# Ranking mutants of a minibinder against ATP synthase epsilon chain

The target was the ATP synthase epsilon chain of *Mycoplasmopsis synoviae*.

Target sequence: MAKLKLTITTPSAIFYDDLVDIVTLRVNLGYKGFLPNASEFFSNIEPGTLTINYENSSDMIKCHIGSGLIYSNKESVNIITDDIVKIEDINLDALNKQKEMLENRLKENLRESLLKQVEEKLENINSRIKAYNEFKK

Starting binder: MSEVERTKEDFRLLEAHAERAAKNNKEAKRILKEFKKKFKIYEKTEDEKLEEELYELLIEYMKAMS

In silico complex, binder last:
Amino acid sequence: MAKLKLTITTPSAIFYDDLVDIVTLRVNLGYKGFLPNASEFFSNIEPGTLTINYENSSDMIKCHIGSGLIYSNKESVNIITDDIVKIEDINLDALNKQKEMLENRLKENLRESLLKQVEEKLENINSRIKAYNEFKK
Amino acid sequence: MSEVERTKEDFRLLEAHAERAAKNNKEAKRILKEFKKKFKIYEKTEDEKLEEELYELLIEYMKAMS
């Protein structure tokens, strides 16, 4: 059976490096599945869920991924991102605490650049919480 | 936002990710230096041929990182 070599790299480490059946993640136009023997593809990654292998397979892994870049060809998928975590490893209590702190900062009179930074962090935190809740049945 | 301004924002985001991920990879760093020089020119000229070259450099970067 054909497999893809999936490599996911962060600035600090190689997060994942193995053969997979499929990887699915969000790009500009929505969720896209990457299969063996597909055409060459290059894009930004939109924050969302990254799924390794098929839904409900014994080897499925679900992650939350932030922004990044993806390059794929017939044999491989290569992803670079600052922000990836297996959903099972998400600490919901820590996320809720961070969310509350940032929401309190929004009550302050923030400069426009700081306001944008806080809003972007909140959107990422909300995306992680959403992914966690969807994983937890 | 115009198509060109969106393309510039995409290149800025991609450059930032690439810079942080390059680590000790000499070939990836070399490619990224060339990307930075051409991107500076692209920001001024908005030349479509240069845009294509910038995407090709990012693909070469990704291949070097593989």

All structures and outcomes here were predicted computationally and, though plausible, were not verified by experiment.

## 1. I59R

The binder mutation I59R reduced predicted binding. In helix 3, isoleucine had rested against target F42 and Y71, whereas the mutant could not be placed reliably. Those aromatic rings may have suited a compact hydrophobic partner in this background.

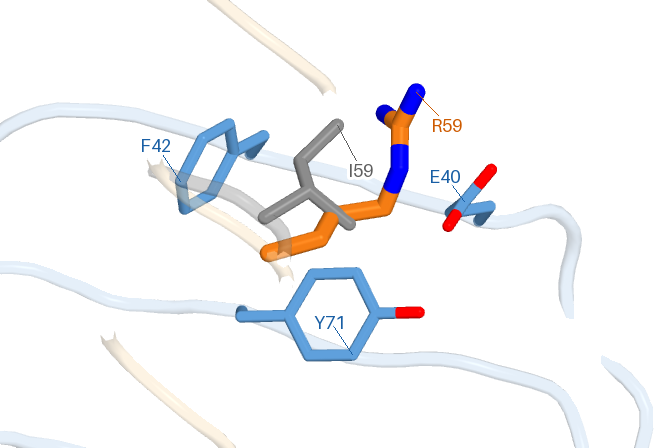
I59R near target E40, F42 and Y71, with the old side chain gray, the new one orange and target residues blue. Each close-up shows one of several predicted models, with close polar atoms joined by dashes; the text follows the consensus of the predictions, so the two can differ.

## 2. S66N

S66N scored below the starting design, still the incumbent. The binder's terminal serine had hydrogen-bonded to target N78. Asparagine can make similar bonds, but no dependable binding mode emerged, leaving the cause uncertain.

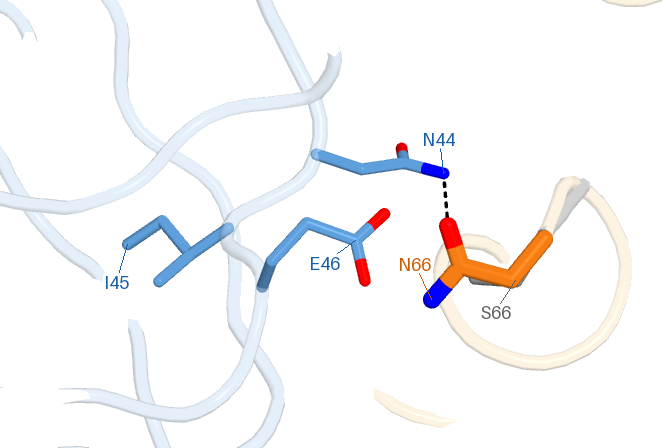
S66N near target N44, I45 and E46, with the old binder overlaid on the new pose.

## 3. E51A

The E51A mutant was predicted to bind worse. Binder E51, in helix 3, had no persistent target partner, and the mutant's placement was uncertain, so contacts did not explain the loss.

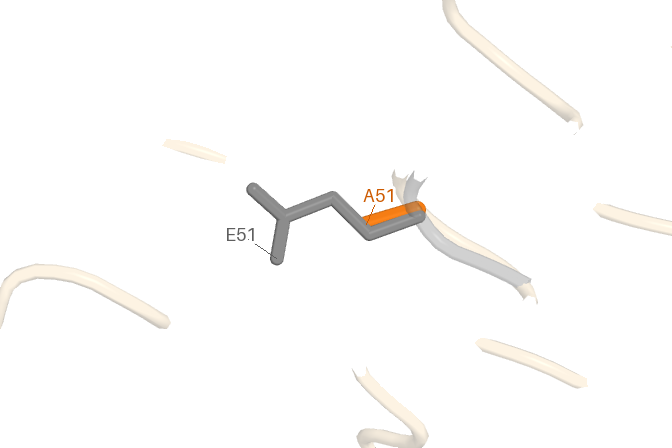
E51A, with the old binder overlaid on the new pose and no target residue close enough to draw.

## 4. D10G

D10G was expected to reduce affinity. The helix 1 aspartate had hydrogen-bonded to target N44, and the mutant found no convincing position. Glycine removed that side chain and may also have loosened the helix.

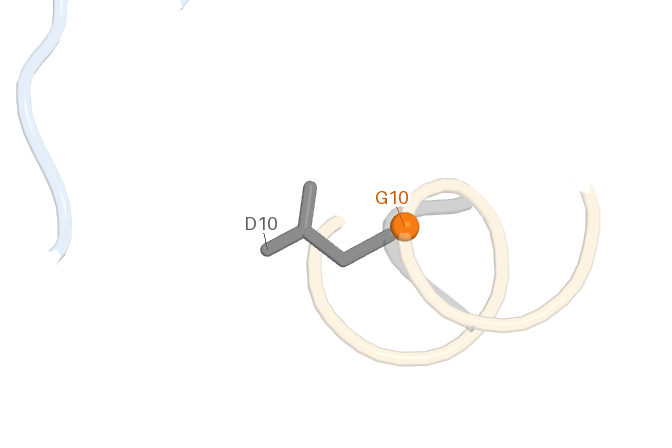
D10G, with the old binder overlaid on the new pose and no target residue within drawing range.

## 5. R20L

R20L greatly improved predicted binding and became the incumbent. In helix 1, arginine's salt bridge with target D82 gave way to leucine contacts with target T9 and A13. Binder L13 also settled against target G68, L69 and I80. The added nonpolar packing plausibly outweighed the lost charge pair.

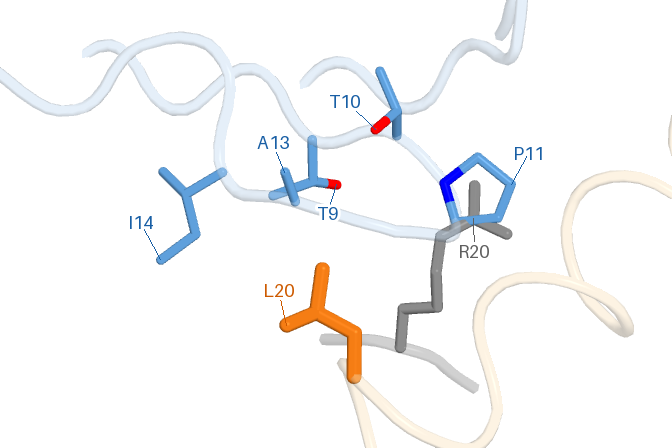
R20L near target T9, T10, P11, A13 and I14, with the old binder overlaid on the new pose.

## 6. D10Q + L14I

D10Q + L14I scored far below the incumbent. Glutamine kept neither aspartate's hydrogen bond to target N44 nor its contact with L69. One helical turn along, isoleucine pressed against target I80, which leucine had only grazed. The binder shifted, and its L13 left target G68 and L69. Either mutation could have contributed.

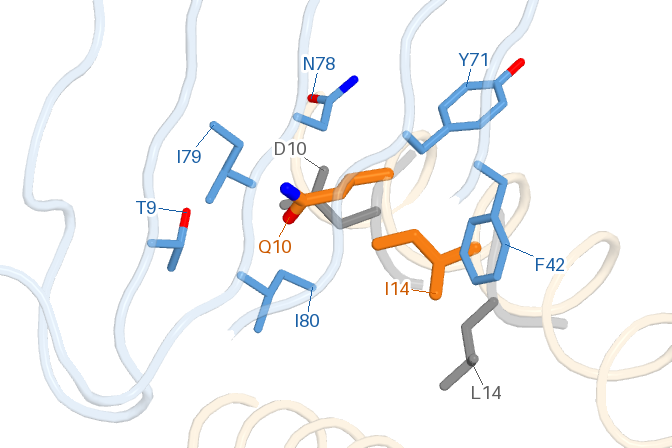
D10Q + L14I near target residues including F42, Y71 and I80, with the old binder overlaid on the new pose.

## 7. E9K

E9K was expected to enhance affinity, and it joined R20L in the incumbent. The helix 1 glutamate had sat near target E120, another negative charge. Lysine merely brushed target S67, and some contacts elsewhere disappeared, so relief of repulsion seemed the likeliest explanation.

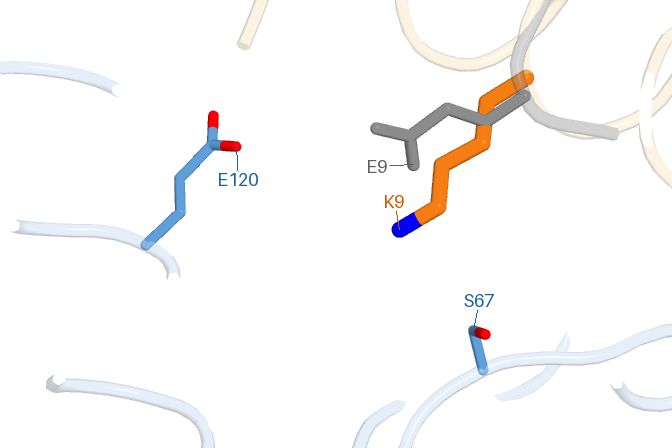
E9K with target S67 and E120.

## 8. M62F

Predicted binding was reduced by M62F. From helix 3, methionine had nestled among target F42, L69, I70, Y71 and I80, with a backbone hydrogen bond to N78. Phenylalanine lost that bond and the L69 and I70 contacts. A rigid ring probably followed this hydrophobic surface less closely than a flexible chain.

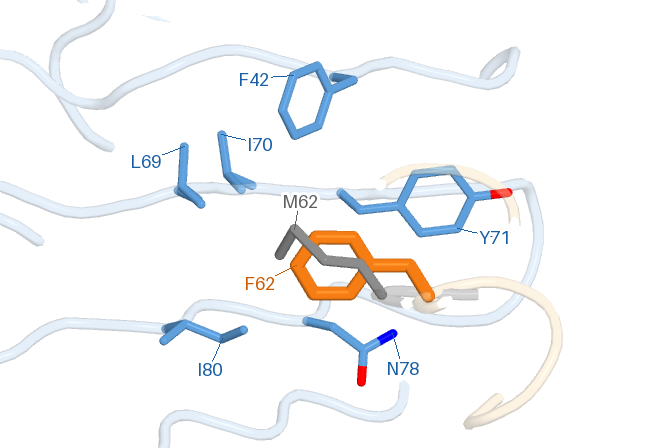
M62F among target F42, L69, I70, Y71, N78 and I80.

## 9. K9Y

K9Y scored below the incumbent. Where lysine had skimmed target S67, tyrosine hydrogen-bonded to both S67 and D82. However, binder H17, I59 and M62 lost interactions with target P11, Y71 and N78, respectively. The new bonds apparently did not repay those losses and the removal of a positive charge.

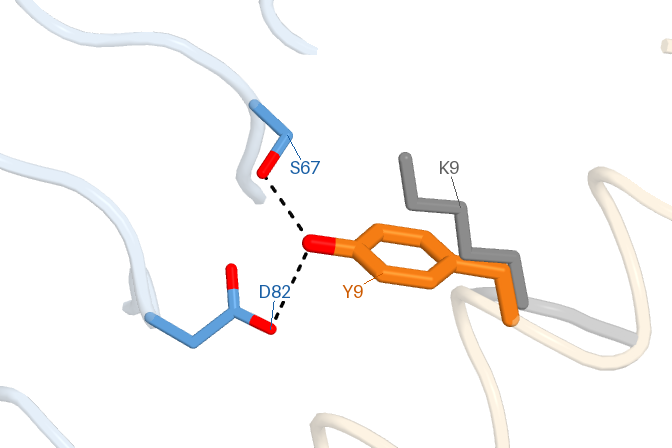
K9Y beside target S67 and D82.

## 10. M62T

With M62T, the design was predicted to bind far worse. Methionine's broad footprint shrank to contacts with target G68 and L69. The binder moved, breaking the salt bridge from its R6 to target E46. Short, polar threonine presumably could not cover the hydrophobic patch.

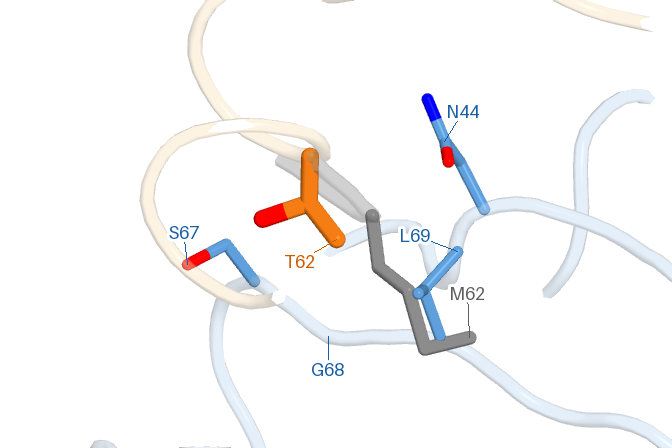
M62T near target N44, S67, G68 and L69, with the old binder overlaid on the new pose.

## 11. L13F

L13F sharply reduced predicted binding. Phenylalanine retained leucine's target partners, G68, L69, I80, T81 and D82, and added S67. Elsewhere on helix 1, R6 parted from target E46 and H17 from target T9. The bulkier ring may have disturbed the seating of the helix.

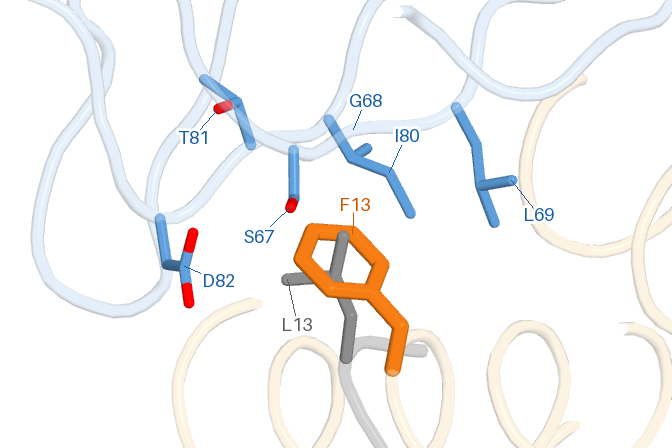
L13F among target S67, G68, L69, I80, T81 and D82.

## 12. E5Y + L13H

A large drop in affinity was predicted for E5Y + L13H. As the binder repositioned, its residue 5 traded a salt bridge with target K116 for contacts with N28 and N44. Histidine hydrogen-bonded to the backbone of target G68 but lost leucine's hold on I80, T81 and D82. Polarity at binder position 13 may have hurt, although the mutations were not separated.

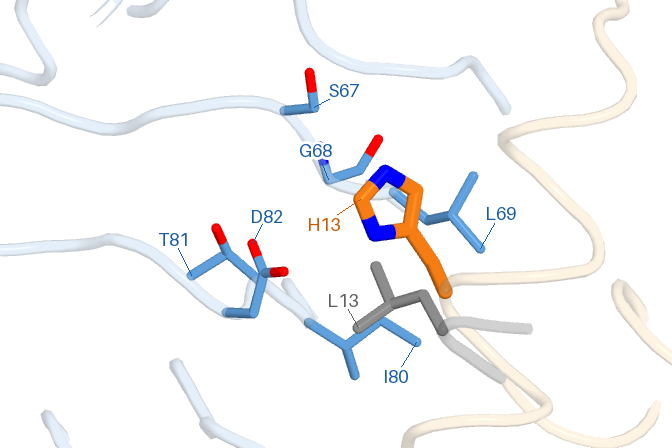
L13H with target S67, G68, L69, I80, T81 and D82.

## 13. R6L + L13R

R6L + L13R scored far below the incumbent. Binder residue 6 exchanged its salt bridge with target E46 for contact with F42. The new arginine paired with target D82 but left L69 and T81. The binder also shifted, drawing its M62 off target F42, so the new salt bridge apparently failed to compensate.

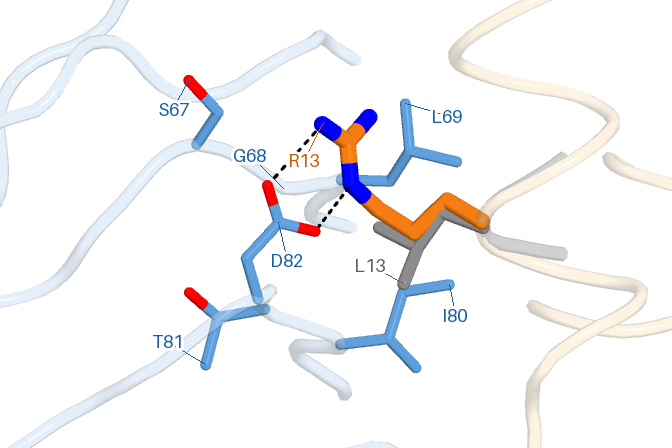
L13R beside target S67, G68, L69, I80, T81 and D82.

## 14. D10Q

D10Q alone was expected to reduce affinity greatly. Glutamine preserved the hydrogen bond to target N44 but lost contact with L69, while binder H17, I59 and M62 also lost interactions. Keeping that bond was therefore insufficient, perhaps because the longer side chain fitted poorly.

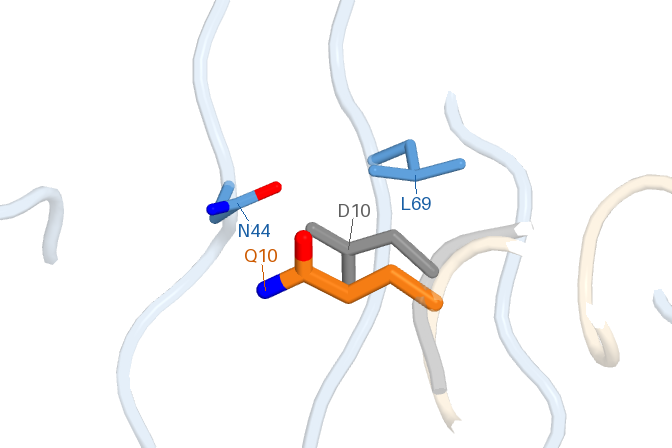
D10Q with target N44 and L69.

## 15. L58G + I59R

L58G + I59R improved predicted binding, and both mutations entered the incumbent. Leucine had lain against target F42 and L69, whereas glycine only grazed F42. Arginine retained isoleucine's contacts with target F42 and Y71 and added a salt bridge to E40, illustrating how its long stem can pack while its tip pairs with an acid.

I59R alone had scored below the starting design. Glycine may have made room for it, or the intervening R20L and E9K may have changed its setting, so neither new mutation could take sole credit.

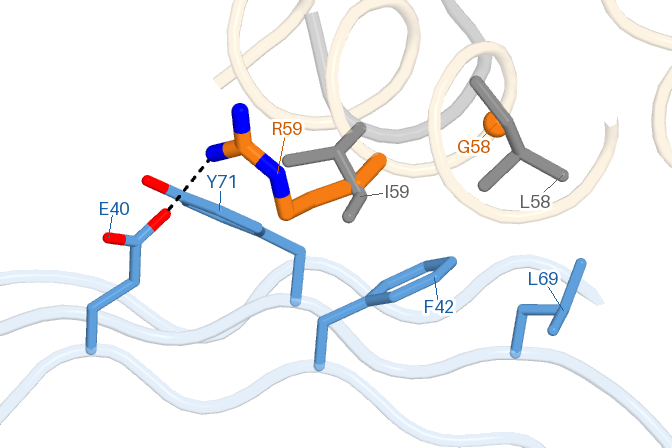
L58G + I59R near target E40, F42, L69 and Y71.

## 16. R6K + D10I

Predicted binding was essentially unchanged by R6K + D10I, and the incumbent stayed. Lysine lost arginine's salt bridge to target E46. Isoleucine gave up the hydrogen bond to target N44 but lay against S67, G68 and L69, while binder Y55 bonded to N44 instead. These gains and losses may have cancelled.

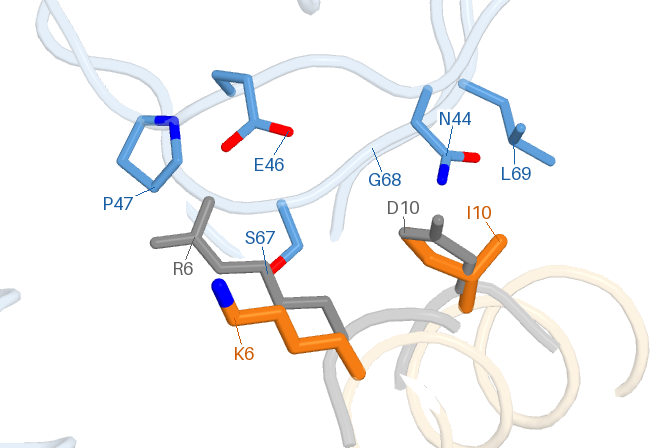
R6K + D10I near target N44, E46, P47, S67, G68 and L69.

## 17. D10S + S66N

The D10S + S66N mutant was predicted to bind much worse. Serine kept aspartate's interactions with target N44 and L69. At the binder's end, asparagine turned glancing contacts into packing against target Y71 and hydrogen bonds to S76 and N78. Binder M62 slipped off target I70 and I79, but the contacts did not clearly explain so large a decline.

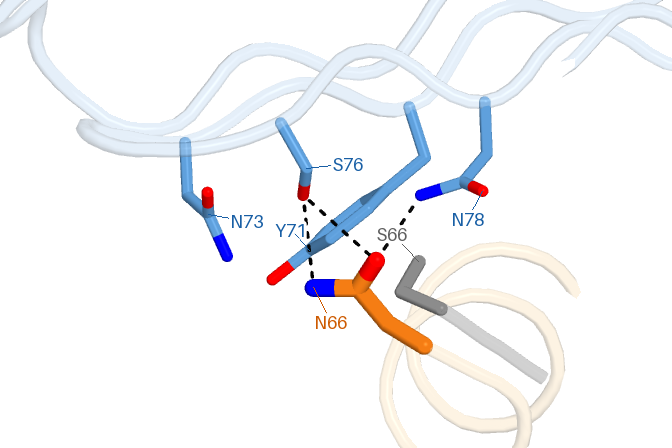
S66N with target Y71, N73, S76 and N78.

## 18. L13I + K63L

L13I + K63L scored about level with the incumbent and was not kept. Isoleucine retained target I80, T81 and D82 while swapping P11 and G68 for S67. In helix 3, leucine leaned on target Y71 as lysine had. Binder K9 gained a salt bridge to target D82, possibly offsetting binder D10's lost hold on target N44 and L69.

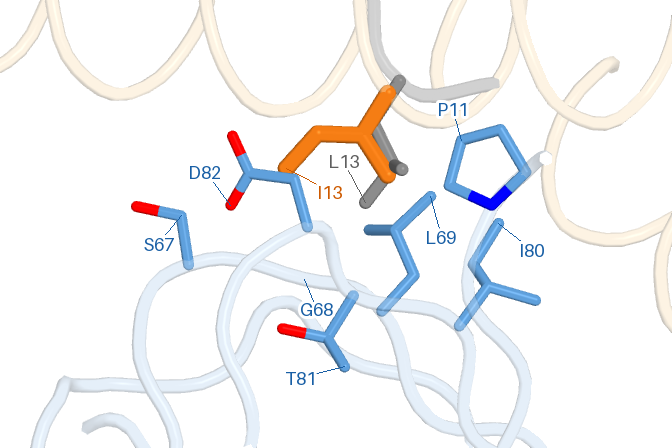
L13I among target P11, S67, G68, L69, I80, T81 and D82.

## The final design and what the predictions favored

The best design carried E9K + R20L + L58G + I59R and was predicted to bind far better than the start.

Final binder: MSEVERTKKDFRLLEAHAELAAKNNKEAKRILKEFKKKFKIYEKTEDEKLEEELYELGREYMKAMS

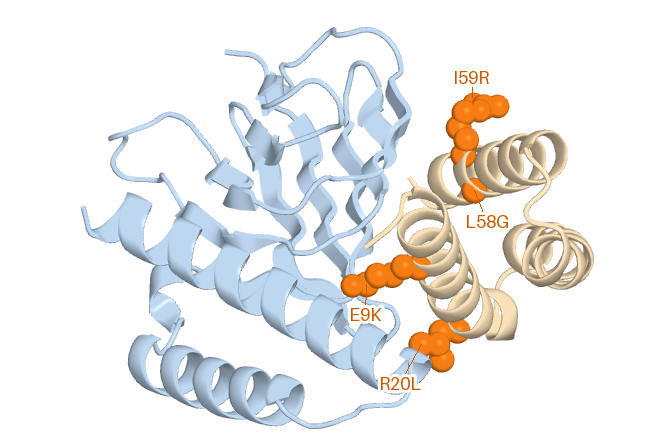
The final complex, with the target pale blue, the binder pale orange and side chains differing from the start as orange spheres.

The predictions favored a hydrophobic center built on binder positions 13 and 62. Flexible methionine at 62 spanned target F42, L69, Y71 and I80, where phenylalanine and especially threonine fared worse. Position 13 suited a medium aliphatic side chain against target I80: leucine, or isoleucine in one paired mutant. Phenylalanine there was disfavored, as were pairs containing histidine or arginine. Leucine was preferred to arginine at binder position 20, beside target P11 and S12.

Around that center, the models favored complementary charges, pairing binder E5, R6, K9 and R59 with target K116, E46, E120 and E40, respectively. R59 was favored only alongside G58 in the later background. At binder position 10, aspartate facing target N44 remained the best-supported choice, although isoleucine was tolerated together with R6K. The predictions argued against glycine or glutamine at 10, glutamate or tyrosine at 9, and asparagine at 66, and more generally against adding hydrogen bonds at the expense of the central packing.